# Substitutions in an antibody Fv against a bacterial peroxiredoxin

The target was a bacterial thioredoxin-dependent peroxiredoxin.

Target sequence: MTSLSVGDKAPHFVLPSNDEQEISLLALGGSKIVLYFYPKDDTSGCTAEAINFSSLKADFDEESTILIGISPDSIASHKKFHQKHNLSITLLADESKEVLKSYDVWKEKSMFGKKYMGVVRTTFLIDEKGIIAQIWKPVTLKNHAQSVLKMVKSLKQ

Starting Fv, numbered sequentially along each chain: VH: EVQLVESGGGLVQPGRSLRLSCAASGFTFSNDYMHWVRQAPGKGLEWVSGITDDGSYKGYADSVKGRFTISRDNAKNSLYLQMNSLRAEDTALYYCAKTSASGGGPPLGLVVWGQGTMVTVSS VL: DIQMTQSPSSVSASVGDRVTITCRATQGPLALVAWYQQKPGKAPKLLIYANRRLQSGVPSRFSGSGSGTDFTLTISSLQPEDFATYYCQQQGYLPLTFGGGTKVEIK

Backbone model:
Amino acid sequence: MTSLSVGDKAPHFVLPSNDEQEISLLALGGSKIVLYFYPKDDTSGCTAEAINFSSLKADFDEESTILIGISPDSIASHKKFHQKHNLSITLLADESKEVLKSYDVWKEKSMFGKKYMGVVRTTFLIDEKGIIAQIWKPVTLKNHAQSVLKMVKSLKQ
Amino acid sequence: EVQLVESGGGLVQPGRSLRLSCAASGFTFSNDYMHWVRQAPGKGLEWVSGITDDGSYKGYADSVKGRFTISRDNAKNSLYLQMNSLRAEDTALYYCAKTSASGGGPPLGLVVWGQGTMVTVSS
Amino acid sequence: DIQMTQSPSSVSASVGDRVTITCRATQGPLALVAWYQQKPGKAPKLLIYANRRLQSGVPSRFSGSGSGTDFTLTISSLQPEDFATYYCQQQGYLPLTFGGGTKVEIK
């Protein structure tokens, strides 16, 4: 059972960024937000996702849409990851995993004989009123950033 | 017509308390984030506090944190600012403002402002 | 906290002049900037949001530009009703912060 569906109000959050600033939905109110959750900095899939979103940042800006990535990594990890790949998007550190849990993306995973907790790669599109307009869960990485942009463009005023 | 009307300002001595109110009309108040912004006489604008549509999160400027409390009553279409331990530097015109999400307006920005209510803190 | 450094603090201009006002944020990539006009005794009025988007009902002689840390409001041909004080505001980082203001005065 997921706790979030299209039409639900996005859970509020306050998290530190790679720029060491506090980011909250209160400050971002009135904009569209692409909020994507990923497992870990500087792994091949997560790196490809971040680079792809960064490459489209100007197009998202044209649509008055803010791009934010969230993982359980530290601020220090996010700063290193951001600098290493010359990323242009904002990365939020959720070390406590409380925001991951409120968005229902912190899940038990298993491999043969082994269980662990991790992030289900998920993207939310949040509209200007703070309402979830689209969910990609789980994310298939191929063309994901472009598919999100296409959905943002299809949302008319 | 969308309106915000502030009240509750006045002259008070340092260390005392005051409660400001903002009455909202012409829109669905419970859907919007609300803010207080103040302006000292002859000075610029300073954000004071903000509150989410359901009141679940509240933000404050460092200068007022611990002394001021923002709240809302969505059943009464009202926003409040409880101001305790007032100081001379809190003297300002206090505006109530909202972000534009309702009515189809574009994102970001404080699109609707009240007329302000004056708070003077003087011994 | 993100500080917004606005310049100039004032400008004297004539009707028809092009006026440019700048704001610089101490840090950037999430800072979206709004611009407000305020006339004496009145509440601020939103002109520009999300760096360059024109608020409904605002004349097209107003434009916004910039990204990252550097932002500009331009009035292409100043009109008599444009003599006012202008403020930038970043939104994206708490606390929300305003620039110090630019007073546009008649020469």
């Amino acid at each position: 059972m997921t706790s979030l569906s299209v039409g639900d109000k996005a859970p509020h959050f306050v998290l530190p960024s790679n720029d060491e600033q506090e980011i909250s939905l209160l400050a971002l109110g009135g904009s569209k937000i692409v909020l994507y959750f990923y497992p870990k900095d500087d792994t091949s899939g997560c790196t490809a996702e971040a680079i792809n979103f960064s490459s489209l940042k100007a197009d998202f800006d044209e649509e008055s849409t803010i791009l934010i990535g969230i993982s359980p990594d530290s601020i220090a990890s996010h700063k290193k990851f951001h600098q290493k790949h010359n990323l242009s998007i904002t990365l939020l550190a959720d070390e406590s995993k409380e925001v991951l849990k409120s968005y229902d993306v912190w899940k038990e995973k298993s491999m043969f004989g082994k269980k662990y907790m991790g992030v289900v790669r998920t993207t939310f599109l949040i509209d200007e009123k703070g309402i979830i307009a689209q969910i990609w869960k789980p994310v298939t990485l191929k063309n994901h950033a472009q598919s999100v942009l296409k959905m943002v463009k299809s949302l008319k005023q | 017509e969308v309106q915000l009307v502030e009240s509750g300002g006045g002259l008070v001595q340092p260390g005392r308390s005051l409660r400001l109110s903002c009455a909202a009309s012409g829109f669905t108040f419970s859907n919007d984030y609300m803010h207080w912004v103040r302006q000292a006489p002859g000075k610029g604008l300073e954000w004071v506090s903000g509150i989410t549509d359901d009141g679940s999160y509240k933000g404050y400027a460092d200068s007022v944190k611990g002394r001021f409390t923002i709240s809302r009553d969505n059943a009464k279409n009202s926003l409040y600012l409880q101001m305790n331990s007032l100081r001379a530097e809190d003297t300002a015109l206090y505006y109530c403002a909202k972000t534009s999400a309702s009515g189809g307006g574009p994102p970001l920005g404080l699109v609707v402002w009240g007329q302000g209510t004056m708070v003077t803190v003087s011994s | 906290d993100i500080q917004m450094t606005q310049s100039p603090s004032s400008v004297s201009a004539s009707v028809g002049d092009r006026v440019t006002i700048t704001c610089r944020a101490t840090q950037g990539p999430l800072a979206l900037v709004a611009w407000y006009q305020q006339k004496p005794g009145k509440a601020p009025k939103l002109l520009i949001y999300a760096n360059r988007r024109l608020q409904s009902g605002v004349p097209s002689r107003f434009s916004g530009s910039g990204s990252g840390t550097d932002f500009t409001l331009t009035i292409s041909s100043l009109q008599p009703e444009d003599f006012a004080t202008y403020y930038c505001q970043q939104q994206g980082y708490l606390p929300l912060t305003f620039g110090g203001g630019t007073k546009v005065e008649i020469k």

All structures and outcomes here reflect how a prediction model saw the interface, and none was measured at the bench.

## 1. VH G105R/P107V

VH G105R/P107V, in CDR-H3, gave a large predicted gain over the starting Fv and became the parent. The starting Fv could not be placed reliably on the target, whereas this variant could. Neither new side chain made a consistent contact, however. Replacing a flexible glycine and a rigid proline may have reshaped the loop, but the two effects could not be separated.

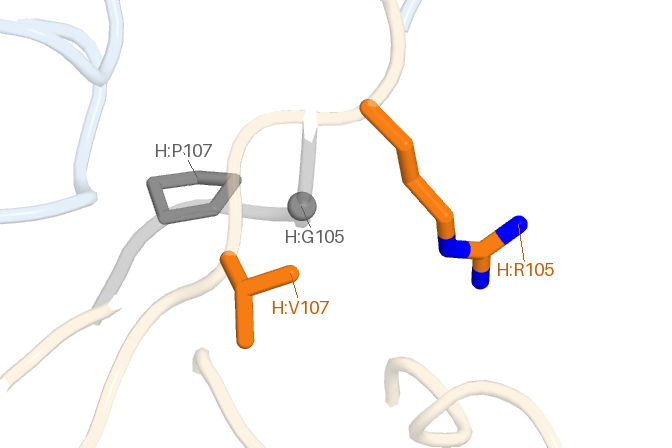
VH G105R/P107V with the old binder laid onto the new pose, old side chains gray and new ones orange; no target residue (otherwise blue) is near enough to appear. These views use one predicted model apiece and draw its polar contacts as dashes; the discussion ignores those that don't recur across predictions.

## 2. VH I51L/S56L/G104Y

VH I51L/S56L/G104Y scored far below the parent and was dropped. In CDR-H2, VH I51 had only grazed target L26 and VH S56 target H12, while VH G104 in CDR-H3 had no consistent partner. Such light contacts did not explain why the variant lacked a reliable placement; altered loop shape was one possibility.

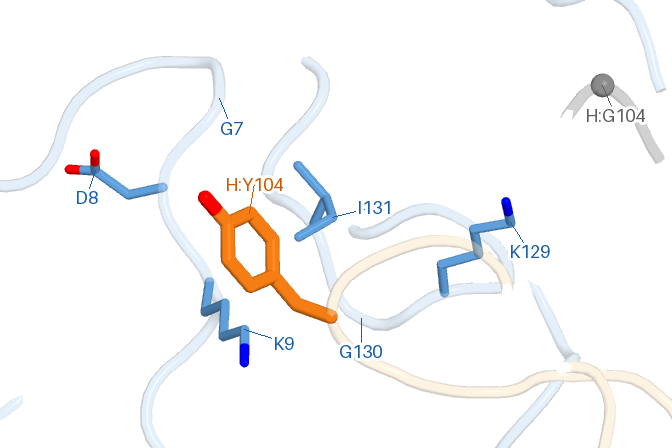
VH G104Y laid onto the parent's pose, near target D8, K9, K129 and G130.

## 3. VH G50N and VL L30I

The predicted effect of VH G50N with VL L30I was strongly negative, and the parent was kept. VH G50 in CDR-H2 had brushed target L26, and VL L30 in CDR-L1 had rested against the target's strand residues I23, I66 and T90. No dependable binding mode remained. Either added bulk at the glycine or isoleucine's branching near the backbone could have spoiled the fit.

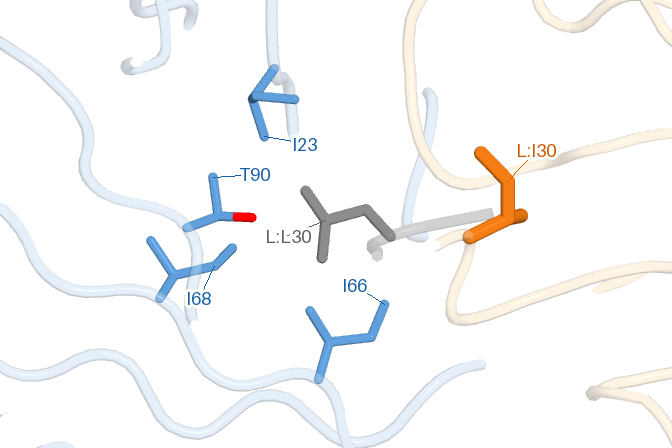
VL L30I laid onto the parent's pose, with target I23, I66, I68 and T90.

## 4. VL P29R

VL P29R, in CDR-L1, was predicted to bind far worse and was not adopted. The proline had lightly touched target D19, K57, S88 and T90. Arginine formed a salt bridge with target D19, hydrogen-bonded to H82 and lay against H82 and T90. These richer contacts did not account for the loss.

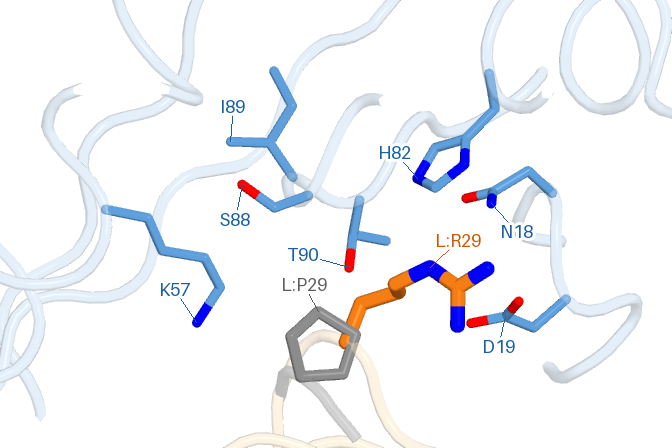
VL P29R among target D19, K57, H82, S88 and T90.

## 5. VH G50L

VH G50L produced a large predicted loss, leaving the parent unchanged. The CDR-H2 glycine had sat just within reach of L26, on a target helix, and with leucine the Fv no longer docked convincingly. Both polar asparagine in variant 3 and nonpolar leucine here accompanied large losses, suggesting too little room for a side chain, although only leucine was tested alone.

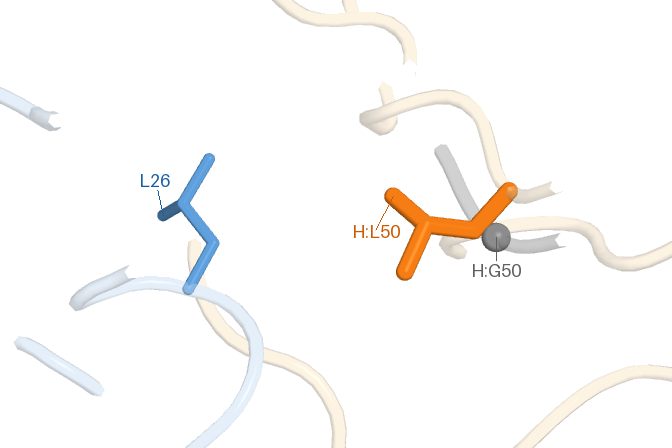
VH G50L beside target L26.

## 6. VH Y33V/T52L and VL Y93H

Combining VH Y33V/T52L with VL Y93H was expected to reduce affinity sharply, and the variant was set aside. VH Y33 in CDR-H1 had covered target H12, L26 and G29, and VH T52 in CDR-H2 had shared H12 and L26. VL Y93 in CDR-L3 had lain along target Q21 and I23. Shrinking two tyrosines plausibly contributed to the loss of a defined pose, but no substitution could be singled out.

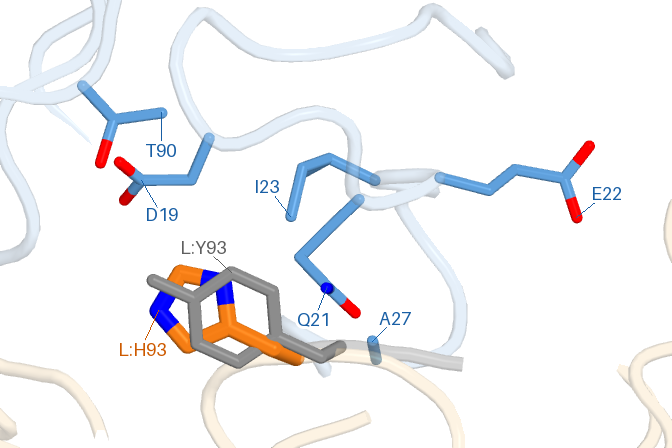
VL Y93H with target Q21, E22, I23 and their neighbours.

## 7. VH T52I/D53H and VL P29R

VH T52I/D53H with VL P29R scored above the parent and replaced it. In CDR-H2, VH I52 kept threonine's contacts with target H12 and L26 while offering a more hydrophobic surface. VH D53 had made a salt bridge with target K9 and a hydrogen bond to H12; histidine instead leaned on K9 and G130 and hydrogen-bonded to the K129 backbone. VL R29 exchanged proline's glancing contacts for a backbone hydrogen bond to target D19.

Elsewhere, the VH S30 backbone bonded to target K9, VH D32 formed a salt bridge with target K129, and VH L108 made a main-chain hydrogen bond with target G30. VH Y33 lost target H12. Since VL P29R alone had been strongly unfavorable, the VH pair probably drove the gain or changed how the arginine fitted.

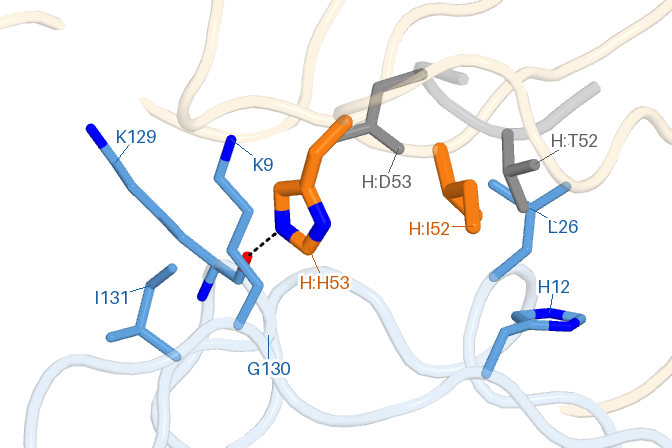
VH T52I/D53H with target K9, H12, L26, K129 and G130.

## 8. VH N31D

VH N31D, in CDR-H1, scored about level with the parent and was not retained. Asparagine had skimmed target K9 and K129, and aspartate skimmed only K129. Despite the nearby lysines, the added negative charge formed no salt bridge, consistent with a peripheral position.

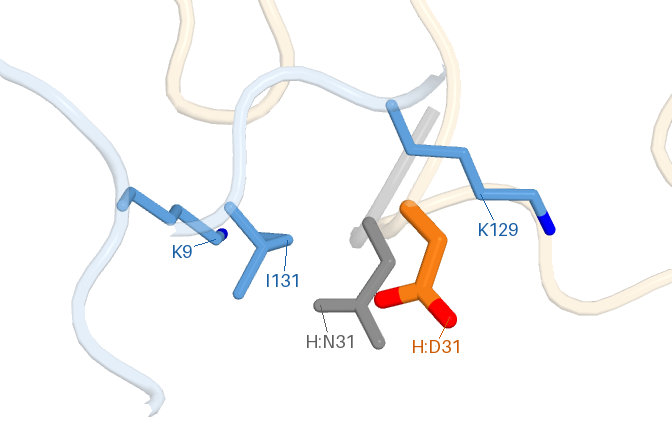
VH N31D near target K9, K129 and I131.

## 9. VL Y93D

With VL Y93D, the Fv was predicted to bind far worse, so tyrosine stayed. Its ring had stretched across the target's strand residues Q21 and I23, and aspartate left the complex without a reliable arrangement. A short, charged side chain probably could not cover that partly nonpolar surface. The loss in variant 6, which carried the smaller, more polar histidine, was compatible with this reading.

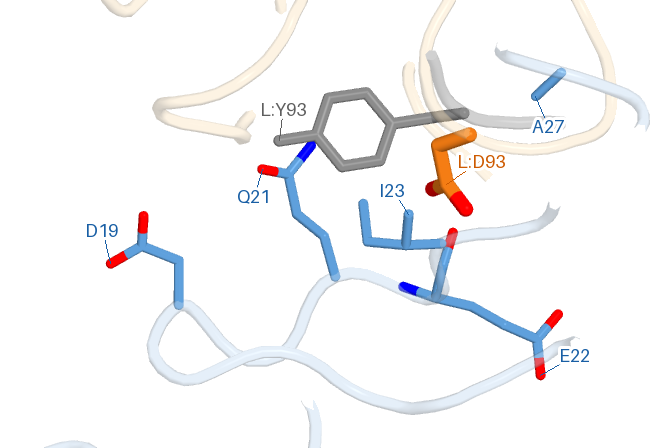
VL Y93D with target D19, Q21, E22, I23 and A27.

## 10. VH I52A

VH I52A had a strongly negative predicted effect and was discarded. Isoleucine had spanned target H12 and L26, whereas the alanine variant could not be positioned with confidence. A methyl group was probably too small to fill that space. Threonine and isoleucine, both β-branched, had been accommodated; leucine had appeared only in variant 6, so its own effect remained uncertain.

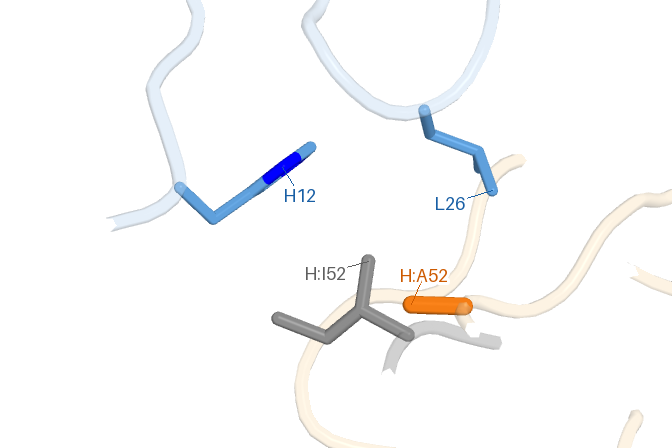
VH I52A beside target H12 and L26.

## 11. VL L32F

VL L32F, in CDR-L1, was expected to leave affinity essentially unchanged, and the parent stood. Both leucine and phenylalanine rested on target I66, so the larger ring found no new partner. A hydrogen bond between VL R53 and target S64 disappeared without an evident net cost.

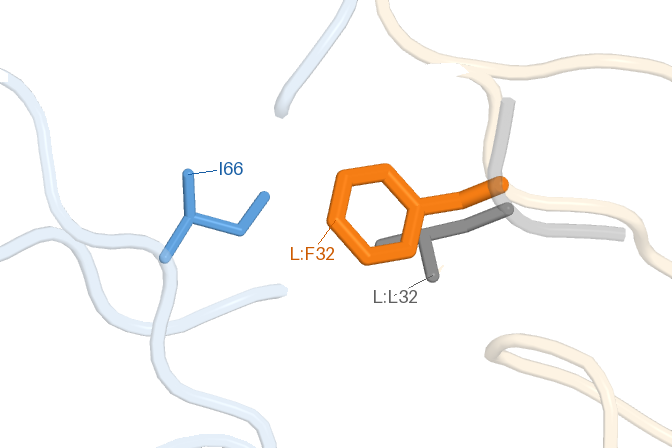
VL L32F beside target I66.

## 12. VH S30Y and VL L30I/L96V

VH S30Y with VL L30I/L96V brought a predicted loss and was not carried forward. VH Y30 in CDR-H1 lacked serine's backbone hydrogen bond to target K9, and VL I30 lost leucine's hold on target I23 and T90. In CDR-L3, the shorter VL V96 scarcely reached target A27, against which leucine had packed.

New contacts from VL I2 to target Q21, and between the backbones of VL L94 and target E22, apparently did not compensate. As in variant 3, the contribution of VL L30I was not isolated.

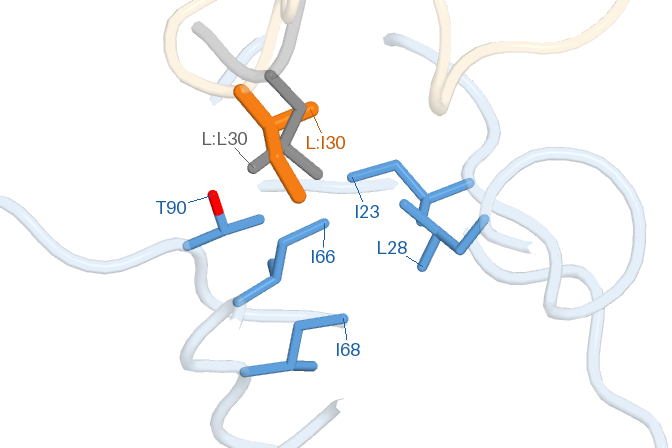
VL L30I with target I23, L28, I66, I68 and T90.

## 13. VL R52W

The predicted effect of VL R52W, in CDR-L2, was roughly neutral, and arginine was kept. Its salt bridge with E62, on a target helix, gave way to a faint contact from tryptophan. That ion pair therefore seemed to contribute little, as is common when water competes for the charges.

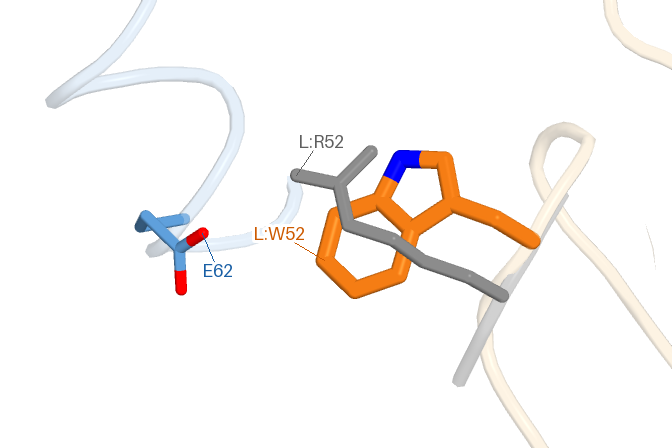
VL R52W beside target E62.

## 14. VL Q91H

VL Q91H, in CDR-L3, was predicted to bind better and became the parent. Glutamine had made marginal contact with target A27 and G29, and histidine did so only with A27. Meanwhile, VL I2 settled against target Q21. The local contacts did not explain the gain, which may have come from a small shift in the loop.

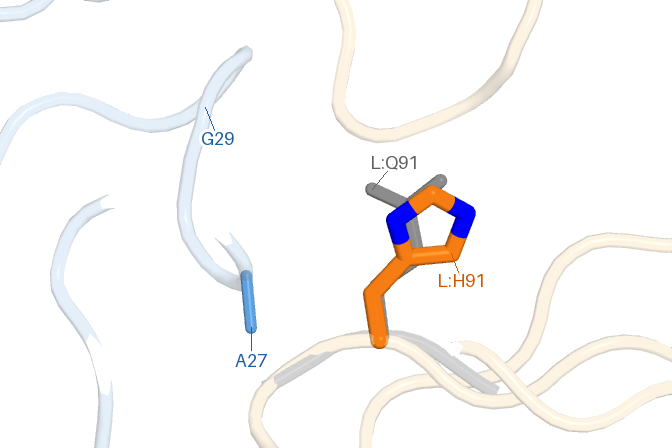
VL Q91H near target A27 and G29.

## 15. VH L108P

VH L108P, in CDR-H3, was expected to enhance affinity and was adopted. Leucine had contacted target L28, G30 and S31, with a main-chain hydrogen bond to G30. Proline, which has no backbone NH, kept only the packing against G30. Elsewhere, VH R105 gained contact with target Q157 and VL L30 with target T90, while VL L32 lost target I66. Proline may have stiffened the loop in a useful shape, outweighing the lost contacts.

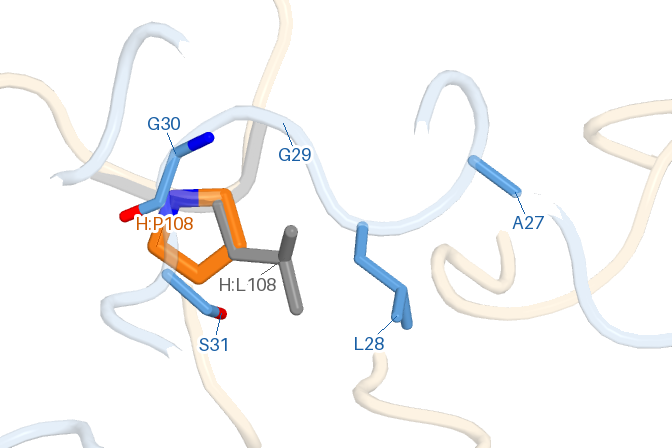
VH L108P with target A27, L28, G29, G30 and S31.

## Final design

Variant 15 was the best overall, carrying VH T52I/D53H/G105R/P107V/L108P and VL P29R/Q91H. It scored far above the starting Fv and had a confidently predicted interface.

Final sequence: VH: EVQLVESGGGLVQPGRSLRLSCAASGFTFSNDYMHWVRQAPGKGLEWVSGIIHDGSYKGYADSVKGRFTISRDNAKNSLYLQMNSLRAEDTALYYCAKTSASGGRPVPGLVVWGQGTMVTVSS VL: DIQMTQSPSSVSASVGDRVTITCRATQGRLALVAWYQQKPGKAPKLLIYANRRLQSGVPSRFSGSGSGTDFTLTISSLQPEDFATYYCQQHGYLPLTFGGGTKVEIK

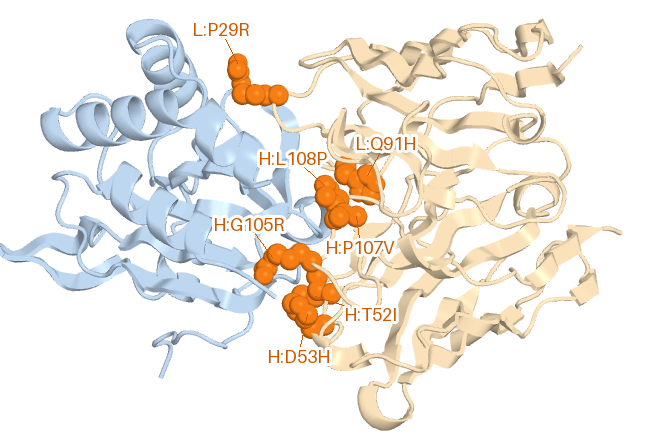
The final complex, with the target pale blue, the Fv pale orange and side chains that differ from the start as orange spheres.

## What the predictions favored

The predictions favored aromatic and aliphatic cover around the target's helical L26 and A27. VH Y33, H35, I52 and Y57 surrounded target L26, while VL L94, L96 and the G92 backbone engaged target A27. VL Y93 and L30 covered target I23 on the adjoining strand. Single substitutions most clearly supported glycine at VH 50, isoleucine over alanine at VH 52, and tyrosine over aspartate at VL 93.

Around this patch, VH D32 paired with target K129, VH R105 with target E128, VL R29 with target D19 and VL R52 with target E62. Salt bridges alone were a poor guide, since one appeared in a large predicted loss and another was removed with little effect. The isolated gains came from histidine at VL 91 and proline at VH 108, which, along with VH G105R/P107V, suggested that the shapes of CDR-L3 and CDR-H3 mattered.

The changes to avoid were adding bulk at VH 50, trimming the side chain at VH 52, and placing a small, charged residue at VL 93.